The target was a DUF2642 domain-containing protein from Paenibacillaceae.

Target sequence: MNFEERLSAFIGRVIEVVYSNQFIQGRLLRVANEVFVVQAESSNYIPEPREVLIFTENVSFIRIPPR

Starting nanobody (VHH), numbered sequentially along the chain: QVQLVESGGGLVQAGGSLRLSCAASGLTSSIIASAWFRRAPGKEREFVAAIKKKSGSTYYADSVKGRFTISRDHAKNTVSLQMNSLRPEDTAVYYCAAVARVRPPGSRTPDNTLYWGQGTRVTVSA

Modelled complex:
């Protein structure tokens, strides 16, 4: 089972992604070959959530916090 | 900051072909990749294809690999999706997306924010 197949089990979960010396936390929306999409949370400065596309080749690791 | 306009959708018979185009305007220098997603009725948007601007590397969903080709025309700031061997299950609204590396307000680091077009409908009849 490759990385994308394993990650797909967590669609709908909040995940933490470290990629290319960057960090994002958000809800895992979609997983496809070599890409996945995370919905980053809204804030006082960004009232609507934003979608962020991540290429799996750029990921250092993903942490999936408990529910 | 980035506006996207899709074109090329329509009605086509199974086995046929269509070419979708997406023109980008606005802060296009921030774009690092372009993508196509699609949404069939009653379903969530799903990834179809992506192309990195600098390297030209391409990425495809398994369901379209070998049938669809994404390409980018740098001179015109357009991205295209050539769709061959179309099947009825390819029926969807197709959305162009730009992956822009921007720093959100209140954030210290840029991220790969998606900007969306309005969508263009593709209907594949049996």
């Amino acid at each position: 089972m490759n990385f994308e197949e394993r990650l797909s089990a967590f669609i709908g979960r909040v995940i933490e992604v470290v990629y290319s010396n960057q960090f994002i936390q958000g809800r895992l929306l979609r997983v496809a070959n070599e890409v996945f999409v995370v919905q980053a949370e809204s804030s006082n400065y960004i009232p609507e959530p934003r979608e962020v596309l991540i290429f799996t080749e750029n990921v250092s690791f993903i942490r999936i916090p408990p529910r | 900051q980035v506006q996207l306009v899709e074109s090329g959708g329509g009605l086509v018979q199974a086995g046929g072909s269509l070419r979708l185009s997406c023109a980008a305007s606005g802060l296009t220098s921030s774009i690092i990749a372009s993508a196509w997603f699609r949404r069939a009725p009653g379903k969530e948007r799903e990834f179809v294809a992506a192309i990195k601007k600098k390297s030209g590397s391409t990425y495809y969903a398994d369901s379209v690999k070998g049938r669809f080709t994404i390409s980018r025309d740098h001179a015109k700031n357009t991205v295209s999706l050539q769709m061959n061997s179309l099947r009825p299950e390819d029926t969807a609204v197709y959305y162009c997306a730009a992956v822009a590396r921007v720093r959100p307000p209140g954030s210290r680091t840029p991220d790969n924010t998606l900007y969306w077009g309005q969508g263009t409908r593709v209907t594949v009849s049996a």

All structures and effects on binding described here were computed, and none was measured.

The first mutant carried S57->R in the binder's CDR2, where the serine had no lasting contact with the target. The swap was predicted to boost binding. R57 formed salt bridges with target E34 and E57, probably because its long, positively charged side chain could reach acidic groups that serine could not. This mutant became the best design so far.

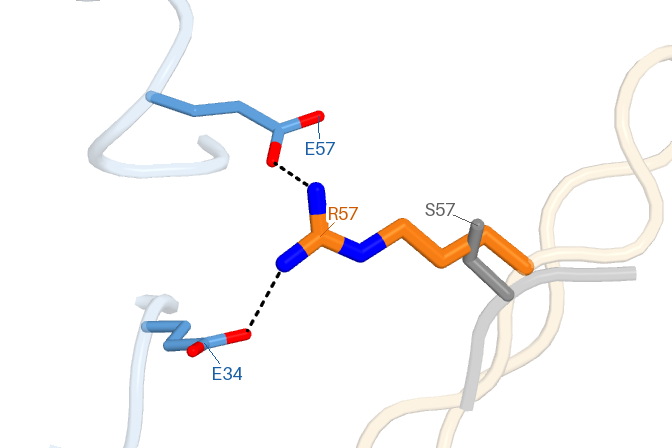
S57->R is shown with the old side chain in gray, the new one in orange, and target E34 and E57 in blue. Dashes in these pictures mark polar contacts in a single prediction; only those that persist from model to model count as bonds in the text.

R57->K exchanged the arginine that paired with target E34 and E57 for another basic residue. Predicted binding was essentially unchanged. Lysine made the same salt bridges, suggesting that a positive charge on a long side chain mattered more than the shape of the charged group. R57 stayed.

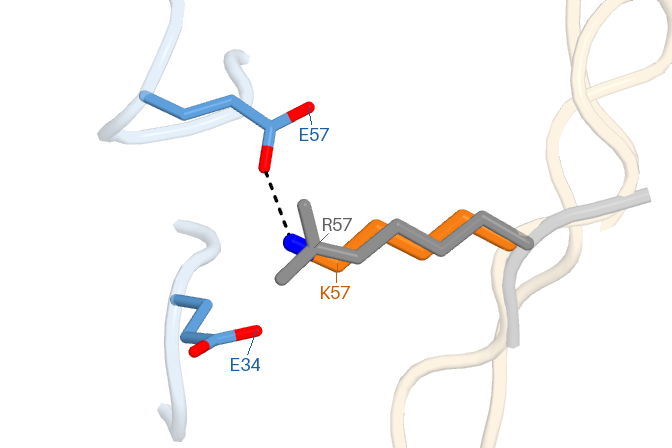
R57->K is shown beside target E34 and E57.

In CDR3, N112->D replaced an asparagine that hydrogen-bonded to the backbone of target L53 through both its own backbone and its side chain. The mutant ranked lower than the best design so far and was set aside. D112 instead touched and hydrogen-bonded to target Y19, while its backbone bonded to target R50. Binder A50 gained contact with target F55, but binder Y60, V99 and P104 lost their respective contacts with target N33, L53 and R50. In this background, the rearrangement apparently cost more than it returned.

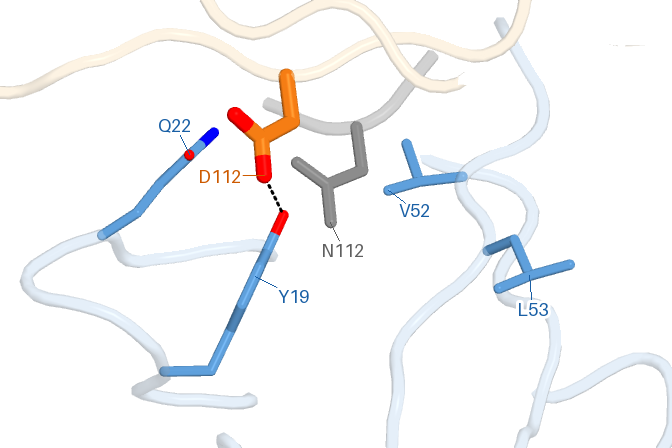
N112->D is shown with target Y19, Q22, V52 and L53.

The neighboring binder residue, which rested against target R50, was changed by T113->Q. This swap was computed to be strongly unfavorable and was not kept. The mutant could not be placed reliably on the target, so no contacts explained the result. One possibility is that the short, branched threonine helped hold CDR3 in shape.

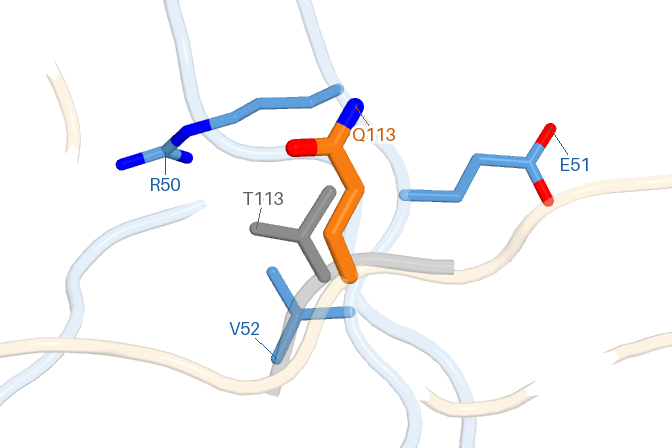
T113->Q is shown near target R50, E51 and V52.

K52->M altered a CDR2 lysine that lay against target F55 and formed a salt bridge with target E57. Predicted binding was greatly reduced. Methionine preserved the F55 contact but could not make the salt bridge, and the hydrogen bond from binder D62 to target N33 also disappeared. Since the two side chains are similar in size, the missing charge was the likely cause. K52 was retained.

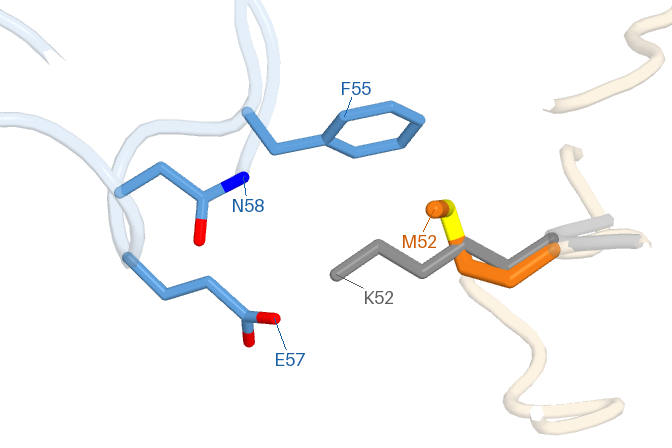
K52->M is shown with target F55, E57 and N58.

D111->E lengthened a CDR3 aspartate that paired with target R50 and touched target V52. The mutant was far inferior by the score and was dropped. Glutamate kept the salt bridge but lost V52. Binder P104 and P105 also parted from target R50 and I46, respectively, and the backbone of binder R45 lost its hydrogen bond to target R30. Accommodating the extra methylene group while holding the salt bridge may have displaced the loop.

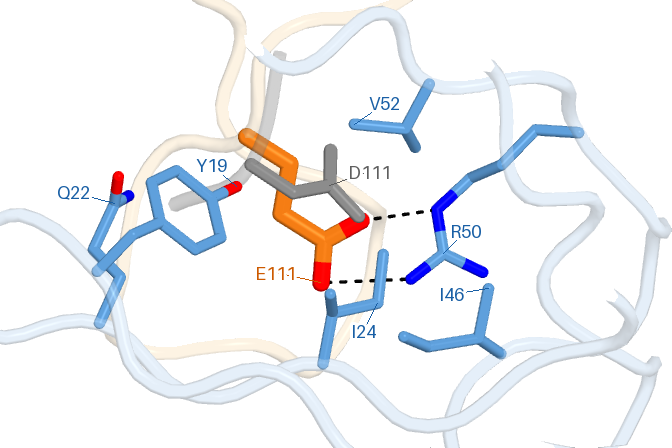
D111->E is shown among target Y19, Q22, I24, I46, R50 and V52.

The next swap, L114->F, involved a CDR3 leucine that nestled against target V37, E51 and L53 and shared a backbone hydrogen bond with E51. It was predicted to diminish binding sharply, and leucine stayed. No dependable bound arrangement emerged for the mutant. A rigid aromatic ring may have been too bulky where the two backbones ran so close, although there were no contacts to confirm this.

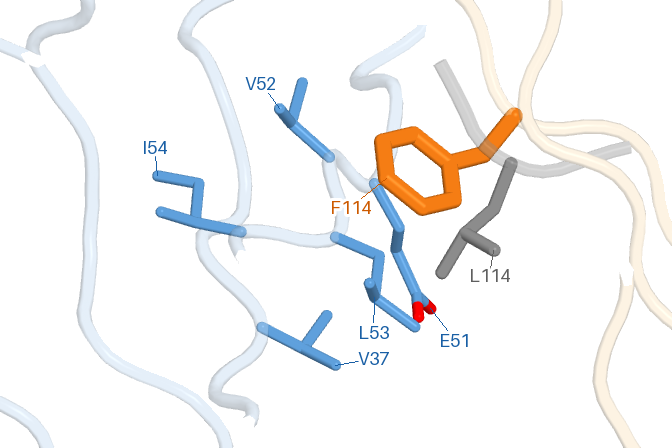
L114->F is laid onto the earlier design's pose, with target V37, E51, V52, L53 and I54.

D111->W put a large aromatic residue in place of the binder aspartate that contacted target R50 and V52. This mutant ranked lower and was not carried forward. Tryptophan spread across target I24, A40, I46, R50 and V52, but the salt bridge was gone. So were the contact of binder P105 with target I46 and the side-chain hydrogen bond of binder N112 to the target L53 backbone. Together with the glutamate result, this suggested that the position favored both a negative charge and a short side chain.

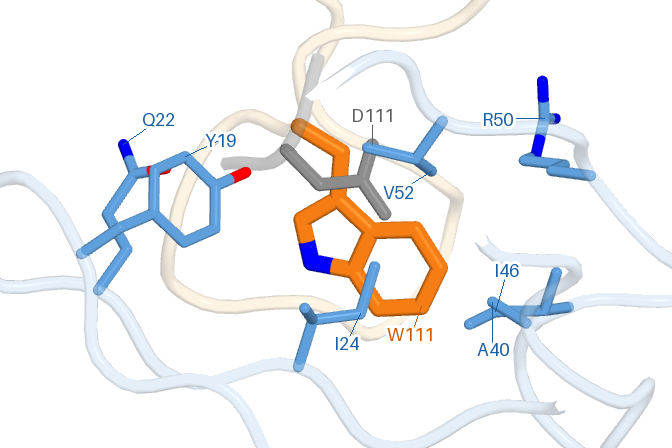
D111->W is shown with target residues including I24, A40, I46, R50 and V52.

Near the start of CDR3, V99->S exchanged a valine that leaned on target L53 for a smaller, polar residue. Predicted binding was improved. Serine only grazed L53, and binder F37, P104 and P105 lost their respective contacts with target L53, R50 and I46. These losses did not explain the gain, though a smaller residue may have let the loop settle differently. The best design so far now carried S57->R and V99->S.

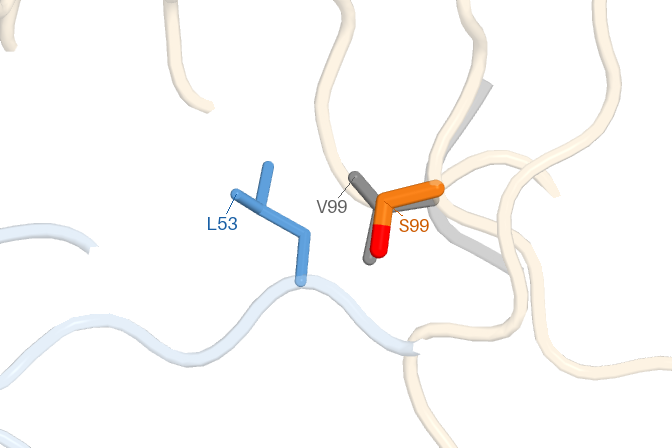
V99->S is shown next to target L53.

N112->D was then made in this design, where the asparagine's steady contact was a backbone-to-backbone hydrogen bond with target L53. The swap was computed to be favorable and was kept. D112 again bonded to target Y19 and, through its backbone, to target R50. Binder R101 gained a hydrogen bond to target Q22 and binder P110 settled against the same residue, while binder D62 lost its bond to target N33. Only V99->S separated this mutant from the earlier N112->D mutant, so the effect depended on position 99. Plausibly, the rearrangement cost less once the packing by binder V99 and P104 had already been given up.

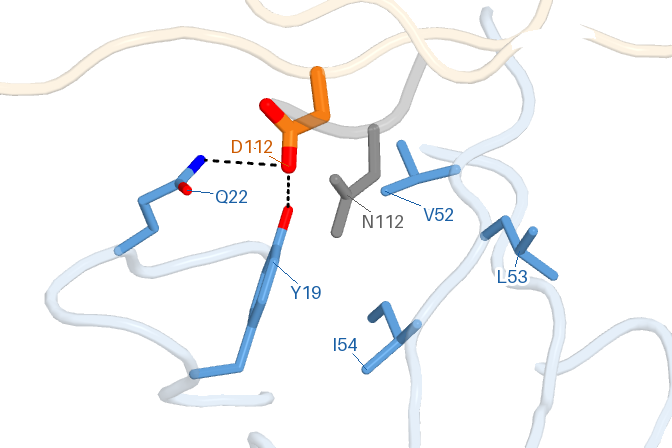
N112->D is shown with target Y19, Q22, V52, L53 and I54.

A50->V enlarged a CDR2 alanine that touched target F55. The mutant was inferior by the score, so alanine remained. Valine still met F55, and binder F37 and D62 regained their contacts with target L53 and N33. However, binder R57 lost its salt bridge to target E34, and binder R101 and P110 lost their hydrogen bonds to target Q22. The added bulk probably shifted the binder enough to disturb these polar contacts.

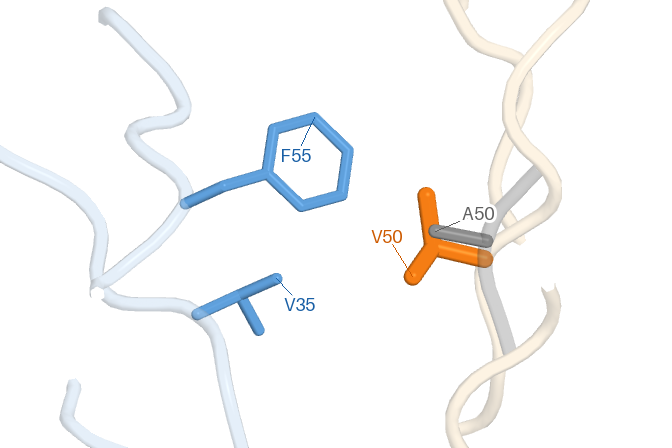
A50->V is shown beside target V35 and F55.

The same binder alanine, lying against target F55, was next changed by A50->K. Predicted binding was reduced by a large margin, and the swap was discarded. The position of this mutant on the target was too uncertain to read contacts from. A long, charged side chain would be expected to fit poorly on a hydrophobic patch where even valine seemed too large.

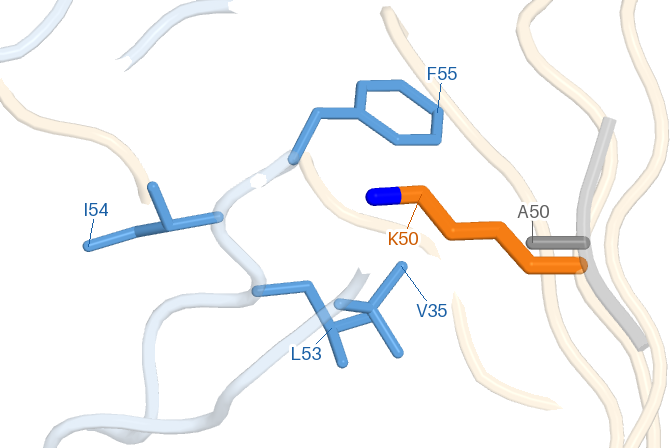
A50->K is shown with target V35, L53, I54 and F55.

P110->Y replaced a CDR3 proline that sat against target Q22 and hydrogen-bonded to it through the backbone. The mutant ranked higher and became the best design so far. Tyrosine preserved those interactions and added a hydrogen bond to the backbone of target S20. Elsewhere, binder V102 reached target I46, and binder S107 and T109 bonded to target Y45, although binder R101 let go of Q22. The gain may have come both from the reach of the tyrosine hydroxyl and from removing proline's constraint on the loop.

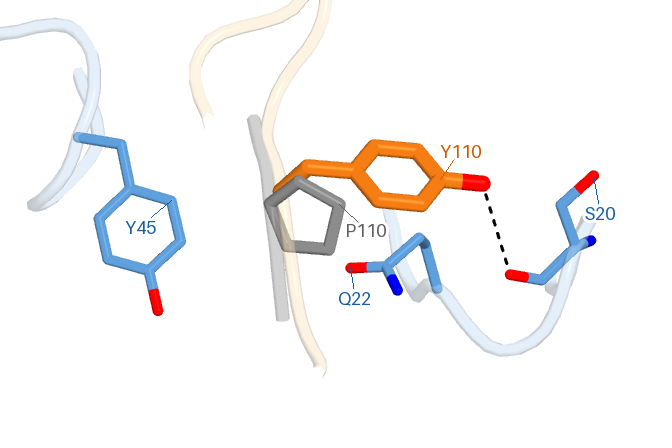
P110->Y is shown near target S20, Q22 and Y45.

L114->I moved the branch point of the binder leucine that contacted target E51 and L53 and paired with the E51 backbone. The swap was computed to be roughly neutral, and leucine was retained. Isoleucine kept these interactions and also touched target V52. An aliphatic side chain of the same size apparently served equally well.

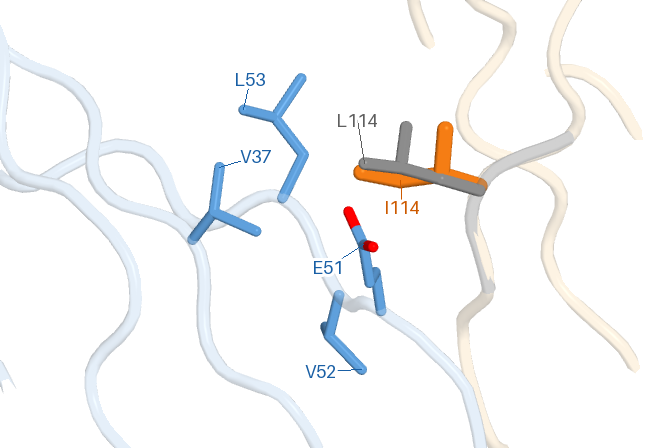
L114->I is shown with target V37, E51, V52 and L53.

In the T109->N mutant, asparagine took the place of a CDR3 threonine that hydrogen-bonded to target Y45. The swap was predicted to diminish binding and was not adopted. N109 found no stable partner on the target. Binder S107 and D111 also lost contact with Y45, as did binder V102 with target I46, suggesting that threonine had helped hold this whole stretch against the target loop.

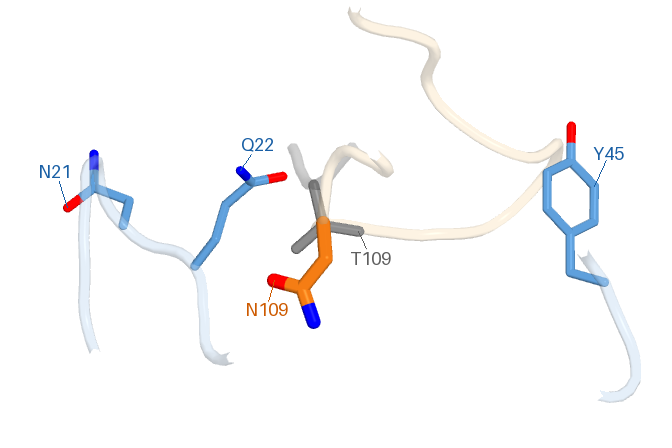
T109->N is shown beside target N21, Q22 and Y45.

L114->K introduced a positive charge where the binder leucine lay against target E51 and L53 and bonded to the E51 backbone. The mutant ranked far lower, leaving the best design so far as it was. Despite the nearby glutamate, lysine made no persistent target contact, and binder F37, Y60 and V102 came away from target R30, N33 and I46, respectively. With the phenylalanine and isoleucine results, this pointed to a need for a medium-sized aliphatic side chain.

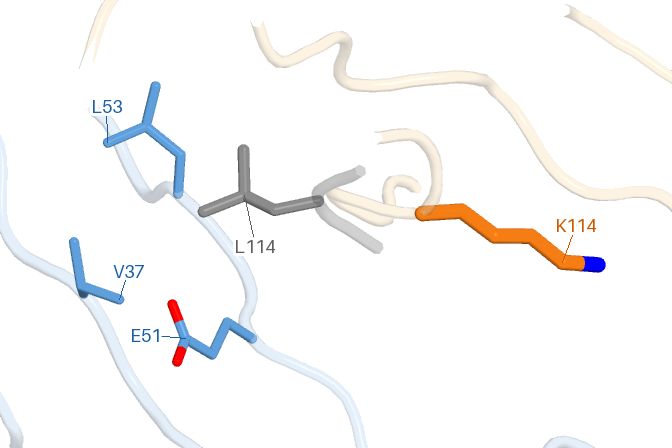
L114->K is shown with target V37, E51 and L53.

The best design overall combined S57->R, V99->S, P110->Y and N112->D. It was far superior to the starting nanobody by the score, and its interface was predicted with confidence.

Final sequence: QVQLVESGGGLVQAGGSLRLSCAASGLTSSIIASAWFRRAPGKEREFVAAIKKKSGRTYYADSVKGRFTISRDHAKNTVSLQMNSLRPEDTAVYYCAASARVRPPGSRTYDDTLYWGQGTRVTVSA

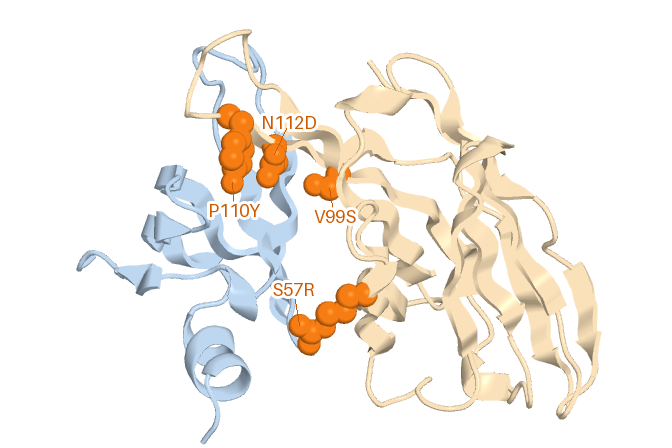
The whole final complex is shown with the target in pale blue, the binder in pale orange, and the side chains that differ from the start as orange spheres.

In CDR2, the predictions favored positive charge facing target E34 and E57, supplied by lysine at binder position 52 and either arginine or lysine at 57. Beside these, binder A33, A50, K52 and Y59 surrounded target F55, with the small alanine preferred at 50. Framework residues F37 and F47 covered target R30, A32, V35 and V37, though neither was varied.

In CDR3, the predictions favored a short acidic residue at 111 to pair with target R50, threonine at 113, and leucine or isoleucine at 114, where the binder backbone bonded to target E51. Threonine at 109 and tyrosine at 110 extended the interface to target Y45, S20 and Q22. Serine was preferred to valine at 99, and aspartate at 112 helped only with that serine present. In the final complex, D112 held the target through its backbone bond to R50.

The changes to avoid, by these predictions, were removing the charge at binder position 52, enlarging 50, 111 or 113, putting asparagine at 109, and placing an aromatic or charged residue at 114. Broader packing alone did not improve predicted binding, and a swap rejected in one background could be worth testing again after another part of the loop had changed.